Substitutions in a nanobody designed against a ribbon-helix-helix protein

The target was a ribbon-helix-helix domain-containing protein from Alphaproteobacteria, possibly a single domain of it: MLNLDDAKLEKHSVTIAGHRTSISLEKGFWRHLRRLAKEQDLSMNELVRLIDEARTGSLSGALRAFVLQSLEKAQ

The starting binder was a nanobody (VHH) of 120 residues: EVQLVESGGGLVQPGGSLTLSCAASGSIRKFFVMAWYRQAPGKKRELVAEIEIIGSPNYMDSVKGRFTISRDNAKNSVYLQMNSLRAEDTAVYYCAAQKLTDEGLSPPHWGQGTLVTVSS

The site was mostly helical. Target residues L42, L47, L50, I51, A62, A65 and F66 formed a hydrophobic surface, bordered by the polar Q40, E53, Q69 and K73 and by a loop running from R55 to S58. Numbering is sequential along each chain and follows no antibody scheme. All structures and outcomes here were computed, and none was confirmed by experiment.

In the starting model, binder F32 in CDR1, I53 and I54 in CDR2 and L100 in CDR3 lay against the hydrophobic surface, while binder E50 and E52 formed salt bridges with target K73. Each mutant was made from and compared with the incumbent, meaning the best design so far, which at first was the starting binder.

D102->T on the binder left predicted binding about flat against the incumbent. This CDR3 aspartate had rested against target G61, and threonine did the same. The negative charge therefore seemed dispensable, but removing it brought no advantage, and the substitution was not kept.

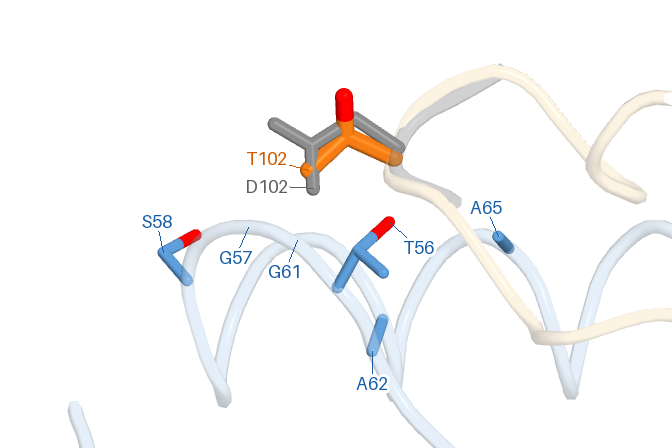
Binder D102->T near target T56, S58, G61 and A62, with the old side chain in gray, the new one in orange and target residues in blue. Here and below, any dashes link polar atoms that lie close in one sampled model; the text counts only contacts that most of the models share.

Under R29->F, the modelled affinity moved downward. The CDR1 arginine had lain against target E53, and the mutant could not be placed on the target with confidence. An aromatic ring may be a poor neighbour for that acidic edge of the site, although there were no reliable new contacts to test the idea against.

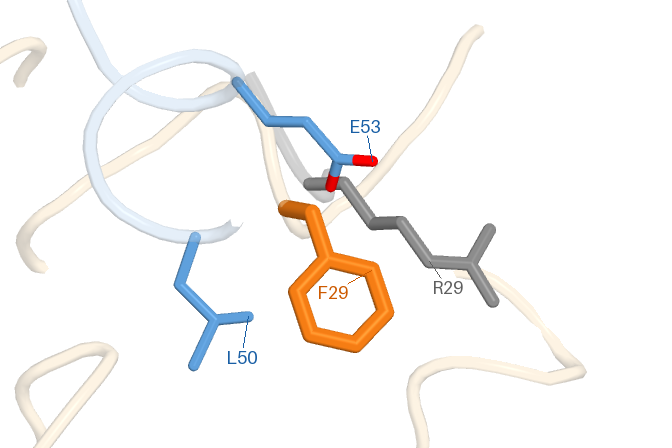
Binder R29->F, shown with target L50 and E53.

With R29->S in place, the binder was predicted to hold the target about as well as the incumbent did. Serine replaced the arginine's packing against target E53 with a hydrogen bond to the same residue. Position 29 apparently needed neither length nor positive charge, and accepted a small polar group more readily than phenylalanine. The incumbent retained R29.

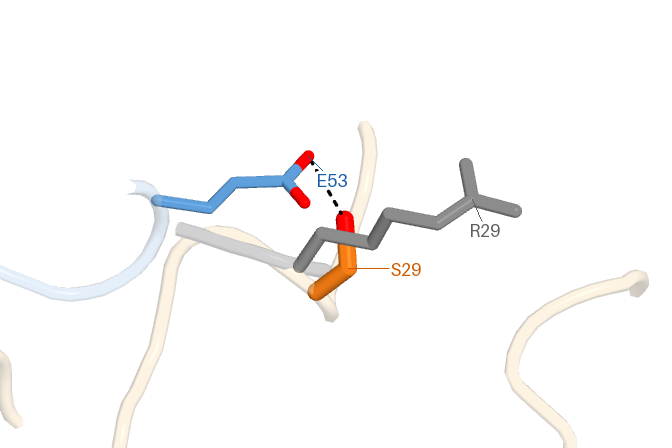
Binder R29->S beside target E53.

K30->W, also in CDR1, took predicted binding down relative to the incumbent. The lysine had only grazed target E53 and A54, whereas tryptophan settled against E53. Closer contact did not help, perhaps because it put a bulky, largely nonpolar ring beside a carboxylate and removed a complementary charge.

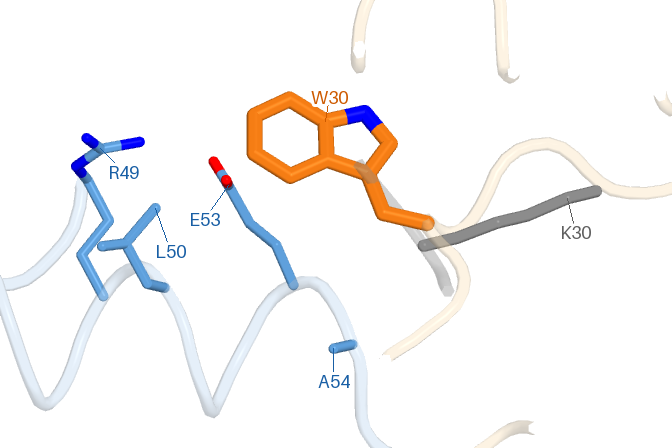
Binder K30->W, shown with target R49, L50, E53 and A54.

Under F32->N + K99->W, the computed affinity fell steeply. Binder F32 had packed against target I51 and F66, and binder K99 in CDR3 against target T56. No dependable arrangement emerged for the mutant. Exchanging a ring on the hydrophobic surface for a small amide was a likely cost, but the two substitutions were not tested separately.

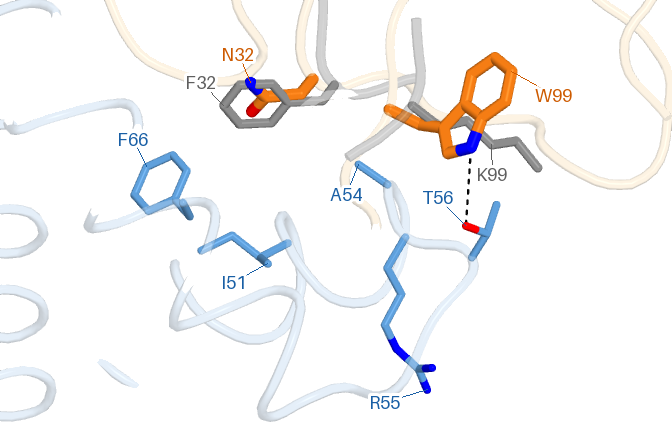
Binder F32->N + K99->W, shown with target I51, A54, R55, T56 and F66.

With K30->D in place, the binder was expected to bind the target less well. Where lysine had made glancing contact with target E53 and A54, aspartate brought a negative charge close to E53, suggesting repulsion. Both replacements at binder position 30 had removed the positive charge and both had lost ground, so lysine may have suited this acidic neighbourhood despite its slight contact.

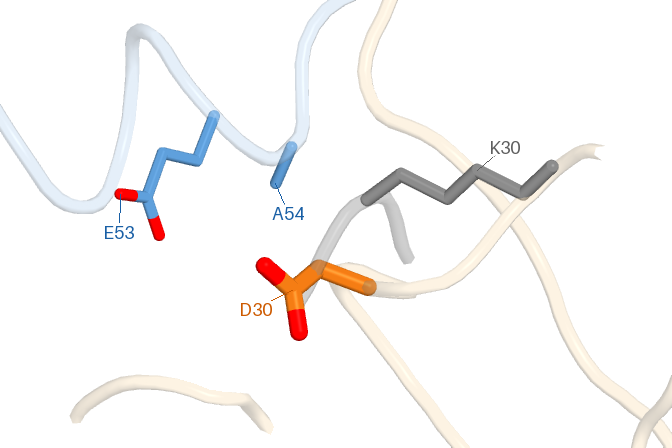
Binder K30->D beside target E53 and A54.

L100->V + L105->A in CDR3 sent predicted binding far below that of the incumbent. Binder L100 had packed against target I51, A62, A65 and F66, with its backbone hydrogen-bonded to the backbone of target A54 and T56. Binder L105 had merely brushed target Q69. The mutant's position on the target was uncertain. The shorter, beta-branched valine might have failed to fill the leucine's place or distorted the backbone pairing, though the alanine could have contributed too.

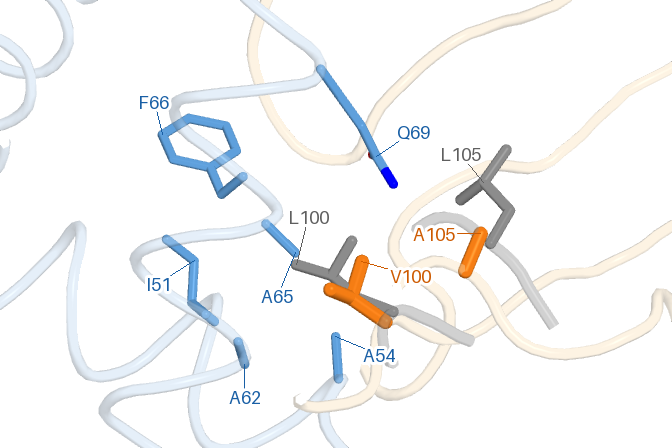
Binder L100->V + L105->A, shown with target I51, A62, A65, F66 and Q69.

Under F32->W, the modelled affinity dropped sharply. Phenylalanine had fitted against target I51 and F66, and with tryptophan there was no trustworthy model of the complex. Since the side chain remained aromatic, the likeliest reading was that the larger ring system did not fit the space available.

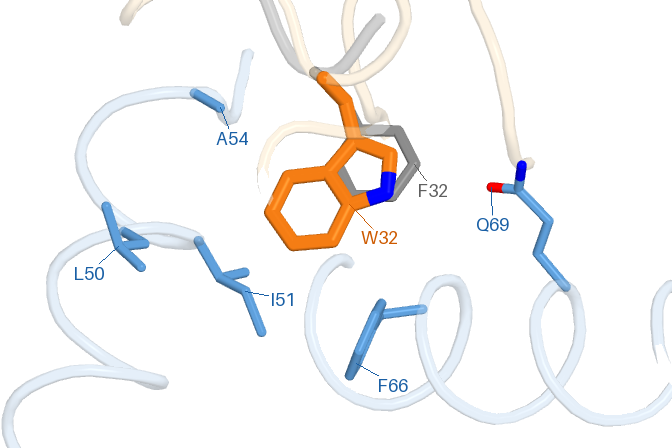
Binder F32->W among target L50, I51, A54, F66 and Q69.

With E52->L in place, the binder was predicted to bind far worse. This CDR2 glutamate had both lain along target K73 and formed a salt bridge with it. Leucine can offer packing but cannot pair with a charge, and the mutant found no convincing placement. The result pointed to the salt bridge as an important part of the interface.

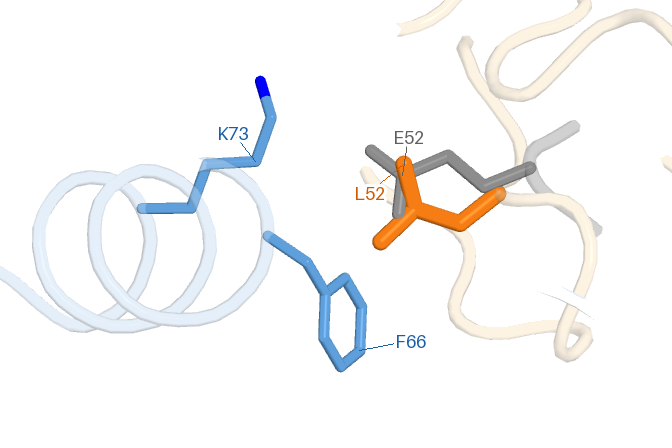
Binder E52->L, shown with target F66 and K73.

G55->L + D102->H on the binder brought computed binding down by a wide margin. The backbone of G55 in CDR2 had hydrogen-bonded to target Q40, and binder D102 had touched target G61. The new contacts could not be read reliably. Glycine permits backbone angles that are costly for leucine, so CDR2 may have been strained, but the larger histidine in CDR3 could also have been responsible.

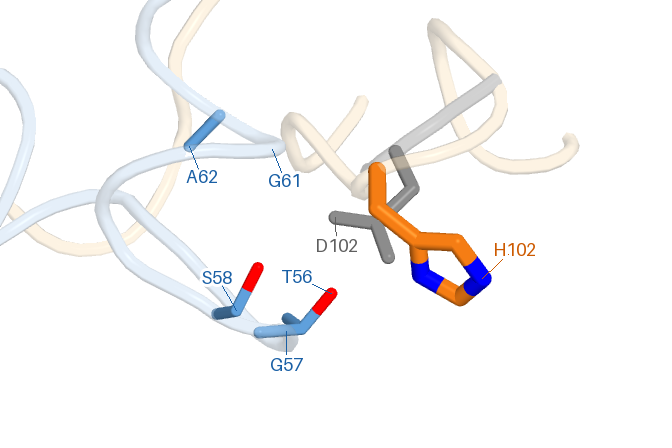
Binder D102->H, shown with target T56, G57, S58, G61 and A62.

Under I54->N, the predicted affinity moved a long way downward. Binder I54 had reached from CDR2 into a cluster made of target Q40, L42, L50, I51 and F66, and the mutant had no well-defined binding geometry. Asparagine there would presumably give up the hydrophobic packing and bury an amide among mostly nonpolar neighbours.

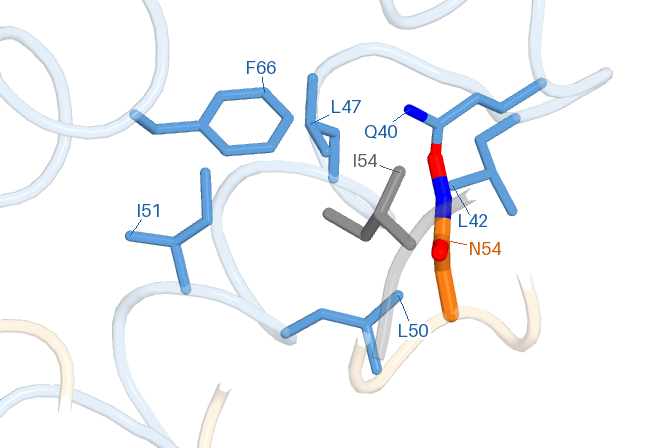
Binder I54->N among target Q40, L42, L47, L50, I51 and F66.

With N58->E in place, the binder plausibly bound about the same, going by the prediction. The CDR2 asparagine had scarcely reached target K73, while glutamate packed against it and formed a salt bridge. The contacts did not explain why this apparent gain made no difference, and the mutant was set aside.

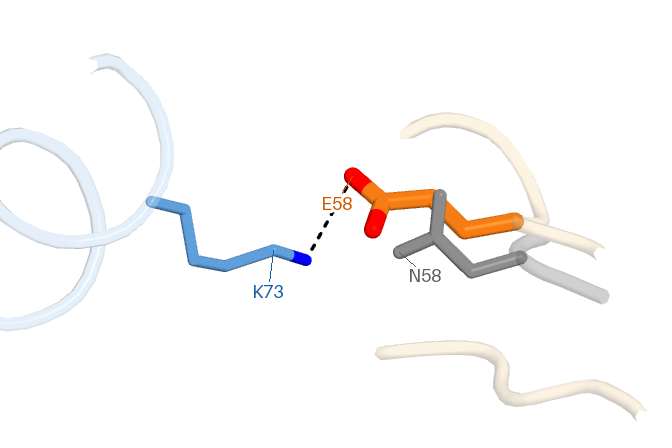
Binder N58->E beside target K73.

E52->L + L105->P left predicted binding far down against the incumbent. The pair removed the binder glutamate that had bridged to target K73 and altered the CDR3 residue near target Q69, and the resulting complex was too uncertain to interpret. E52->L had already caused a large loss alone and was enough to account for this one, so little could be learned about the proline.

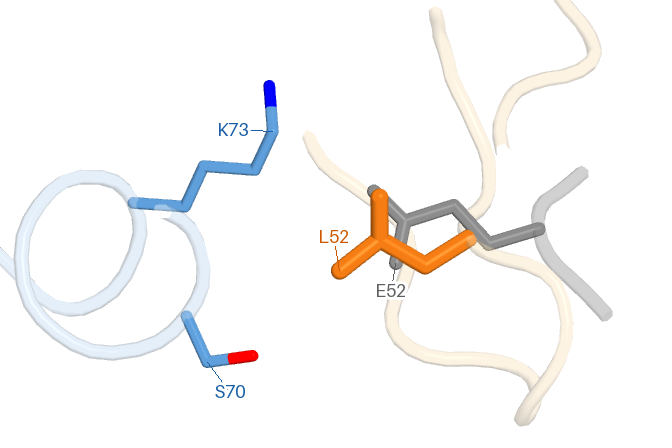
Binder E52->L, shown with target S70 and K73.

Under L105->H, the computed affinity declined. Histidine made a hydrogen bond to target Q69, which leucine had only skimmed, so the contacts alone did not account for the loss. A hydrogen bond at the edge of an interface competes with water and often yields little net benefit.

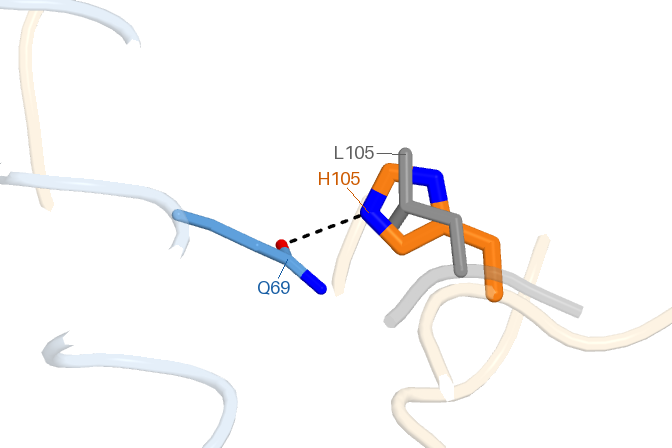
Binder L105->H beside target Q69.

With R29->Y + F32->L in place, the binder was expected to bind worse. Tyrosine lay against target R55 and T56 instead of E53, and leucine kept the contact with target F66 but lost that with I51. Elsewhere, binder K30 gained packing and a backbone hydrogen bond with target E53, and binder I54 lost touch with target I51. Binder L100 lost its backbone bond to target A54 and gained one to T56. Thinner coverage of target I51 was a plausible cause, as was another aromatic at binder position 29. The starting binder remained the incumbent.

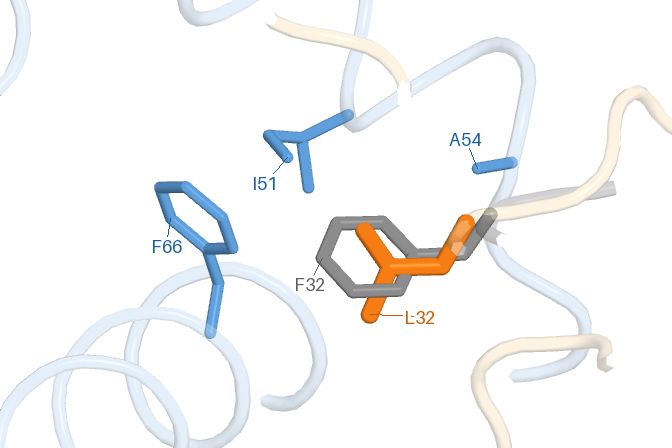
Binder F32->L, shown with target I51, A54 and F66.

L105->P alone moved predicted binding up against the incumbent. Proline packed against target Q69, where leucine had made only marginal contact. Its compact ring may have fitted there better than leucine or histidine, and its restricted backbone may have steadied CDR3. Any such benefit had been hidden when it was paired with E52->L. This mutant became the incumbent, and P105 was carried forward.

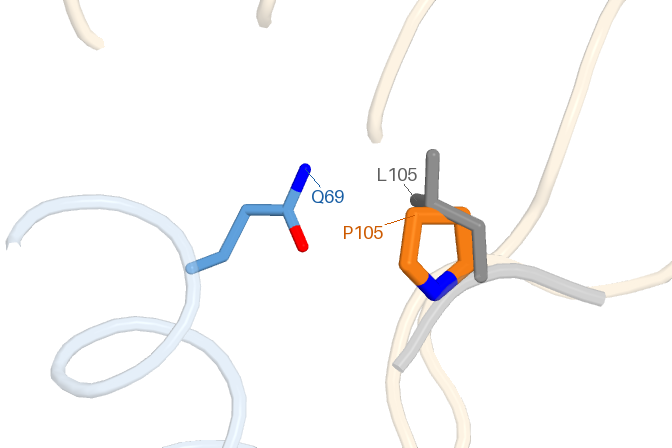
Binder L105->P beside target Q69.

Under N58->D + K99->Y, the modelled affinity rose far above that of the new incumbent. Aspartate turned a faint contact with target K73 into a salt bridge, and tyrosine lay against target T56 as lysine had. CDR1 gained contacts too: binder R29 hydrogen-bonded to the backbone of target R55, and binder K30 packed against target E53 and paired with its backbone. Neither substitution was tested alone. Because N58->E had formed a salt bridge without benefit, that bond by itself seemed an incomplete explanation, and the shorter acid, the tyrosine or the closer CDR1 contacts could each have mattered. Both substitutions were kept.

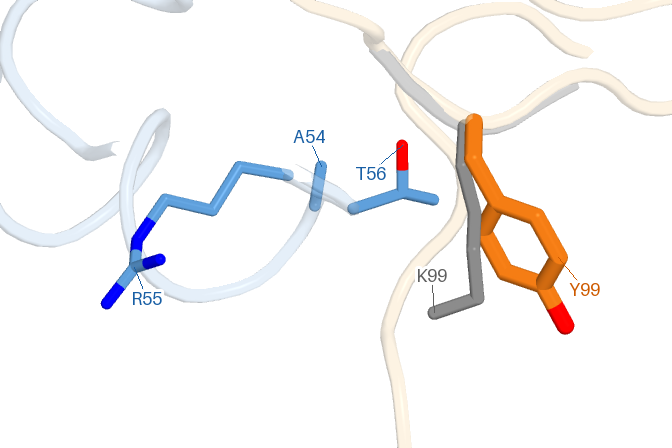
Binder K99->Y, shown with target A54, R55 and T56.

The best design overall carried N58->D + K99->Y + L105->P, had a confidently modelled interface and was predicted to bind far better than the starting binder. Its sequence was: EVQLVESGGGLVQPGGSLTLSCAASGSIRKFFVMAWYRQAPGKKRELVAEIEIIGSPDYMDSVKGRFTISRDNAKNSVYLQMNSLRAEDTAVYYCAAQYLTDEGPSPPHWGQGTLVTVSS

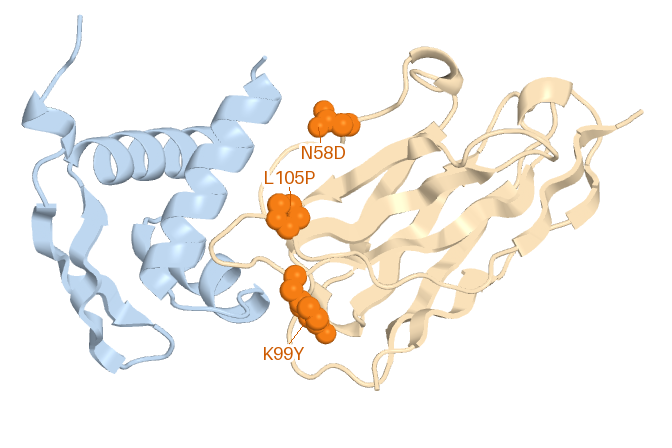
The whole final complex, with the target in pale blue, the binder in pale orange and the side chains that differ from the start as orange spheres.

Taken together, the predictions favored a binder that covered target I51 and F66 with closely fitting hydrophobic side chains, supplied here by F32, I54 and L100. Binder position 32 did best with phenylalanine, since even tryptophan caused a large loss, and position 54 strongly preferred isoleucine to a polar amide. Binder L100 combined packing with backbone hydrogen bonds to target A54 and T56. The case for keeping it, like that for binder G55, rested on its contacts and on a double mutant.

Around that core, the predictions favored acidic residues facing target K73. Binder E52 had the clearest support, with E50 and D58 joining it in the final model. They also favored proline at binder position 105 against target Q69, and tyrosine at binder position 99 against target T56 when accompanied by D58. Binder position 29 tolerated serine and position 102 threonine, while position 30 did best as lysine. The changes to avoid were resizing the core side chains or making them polar, removing the charge of binder E52, and placing an acid or a bulky aromatic beside target E53. An added hydrogen bond or salt bridge at the rim was not in itself a sign of stronger predicted binding.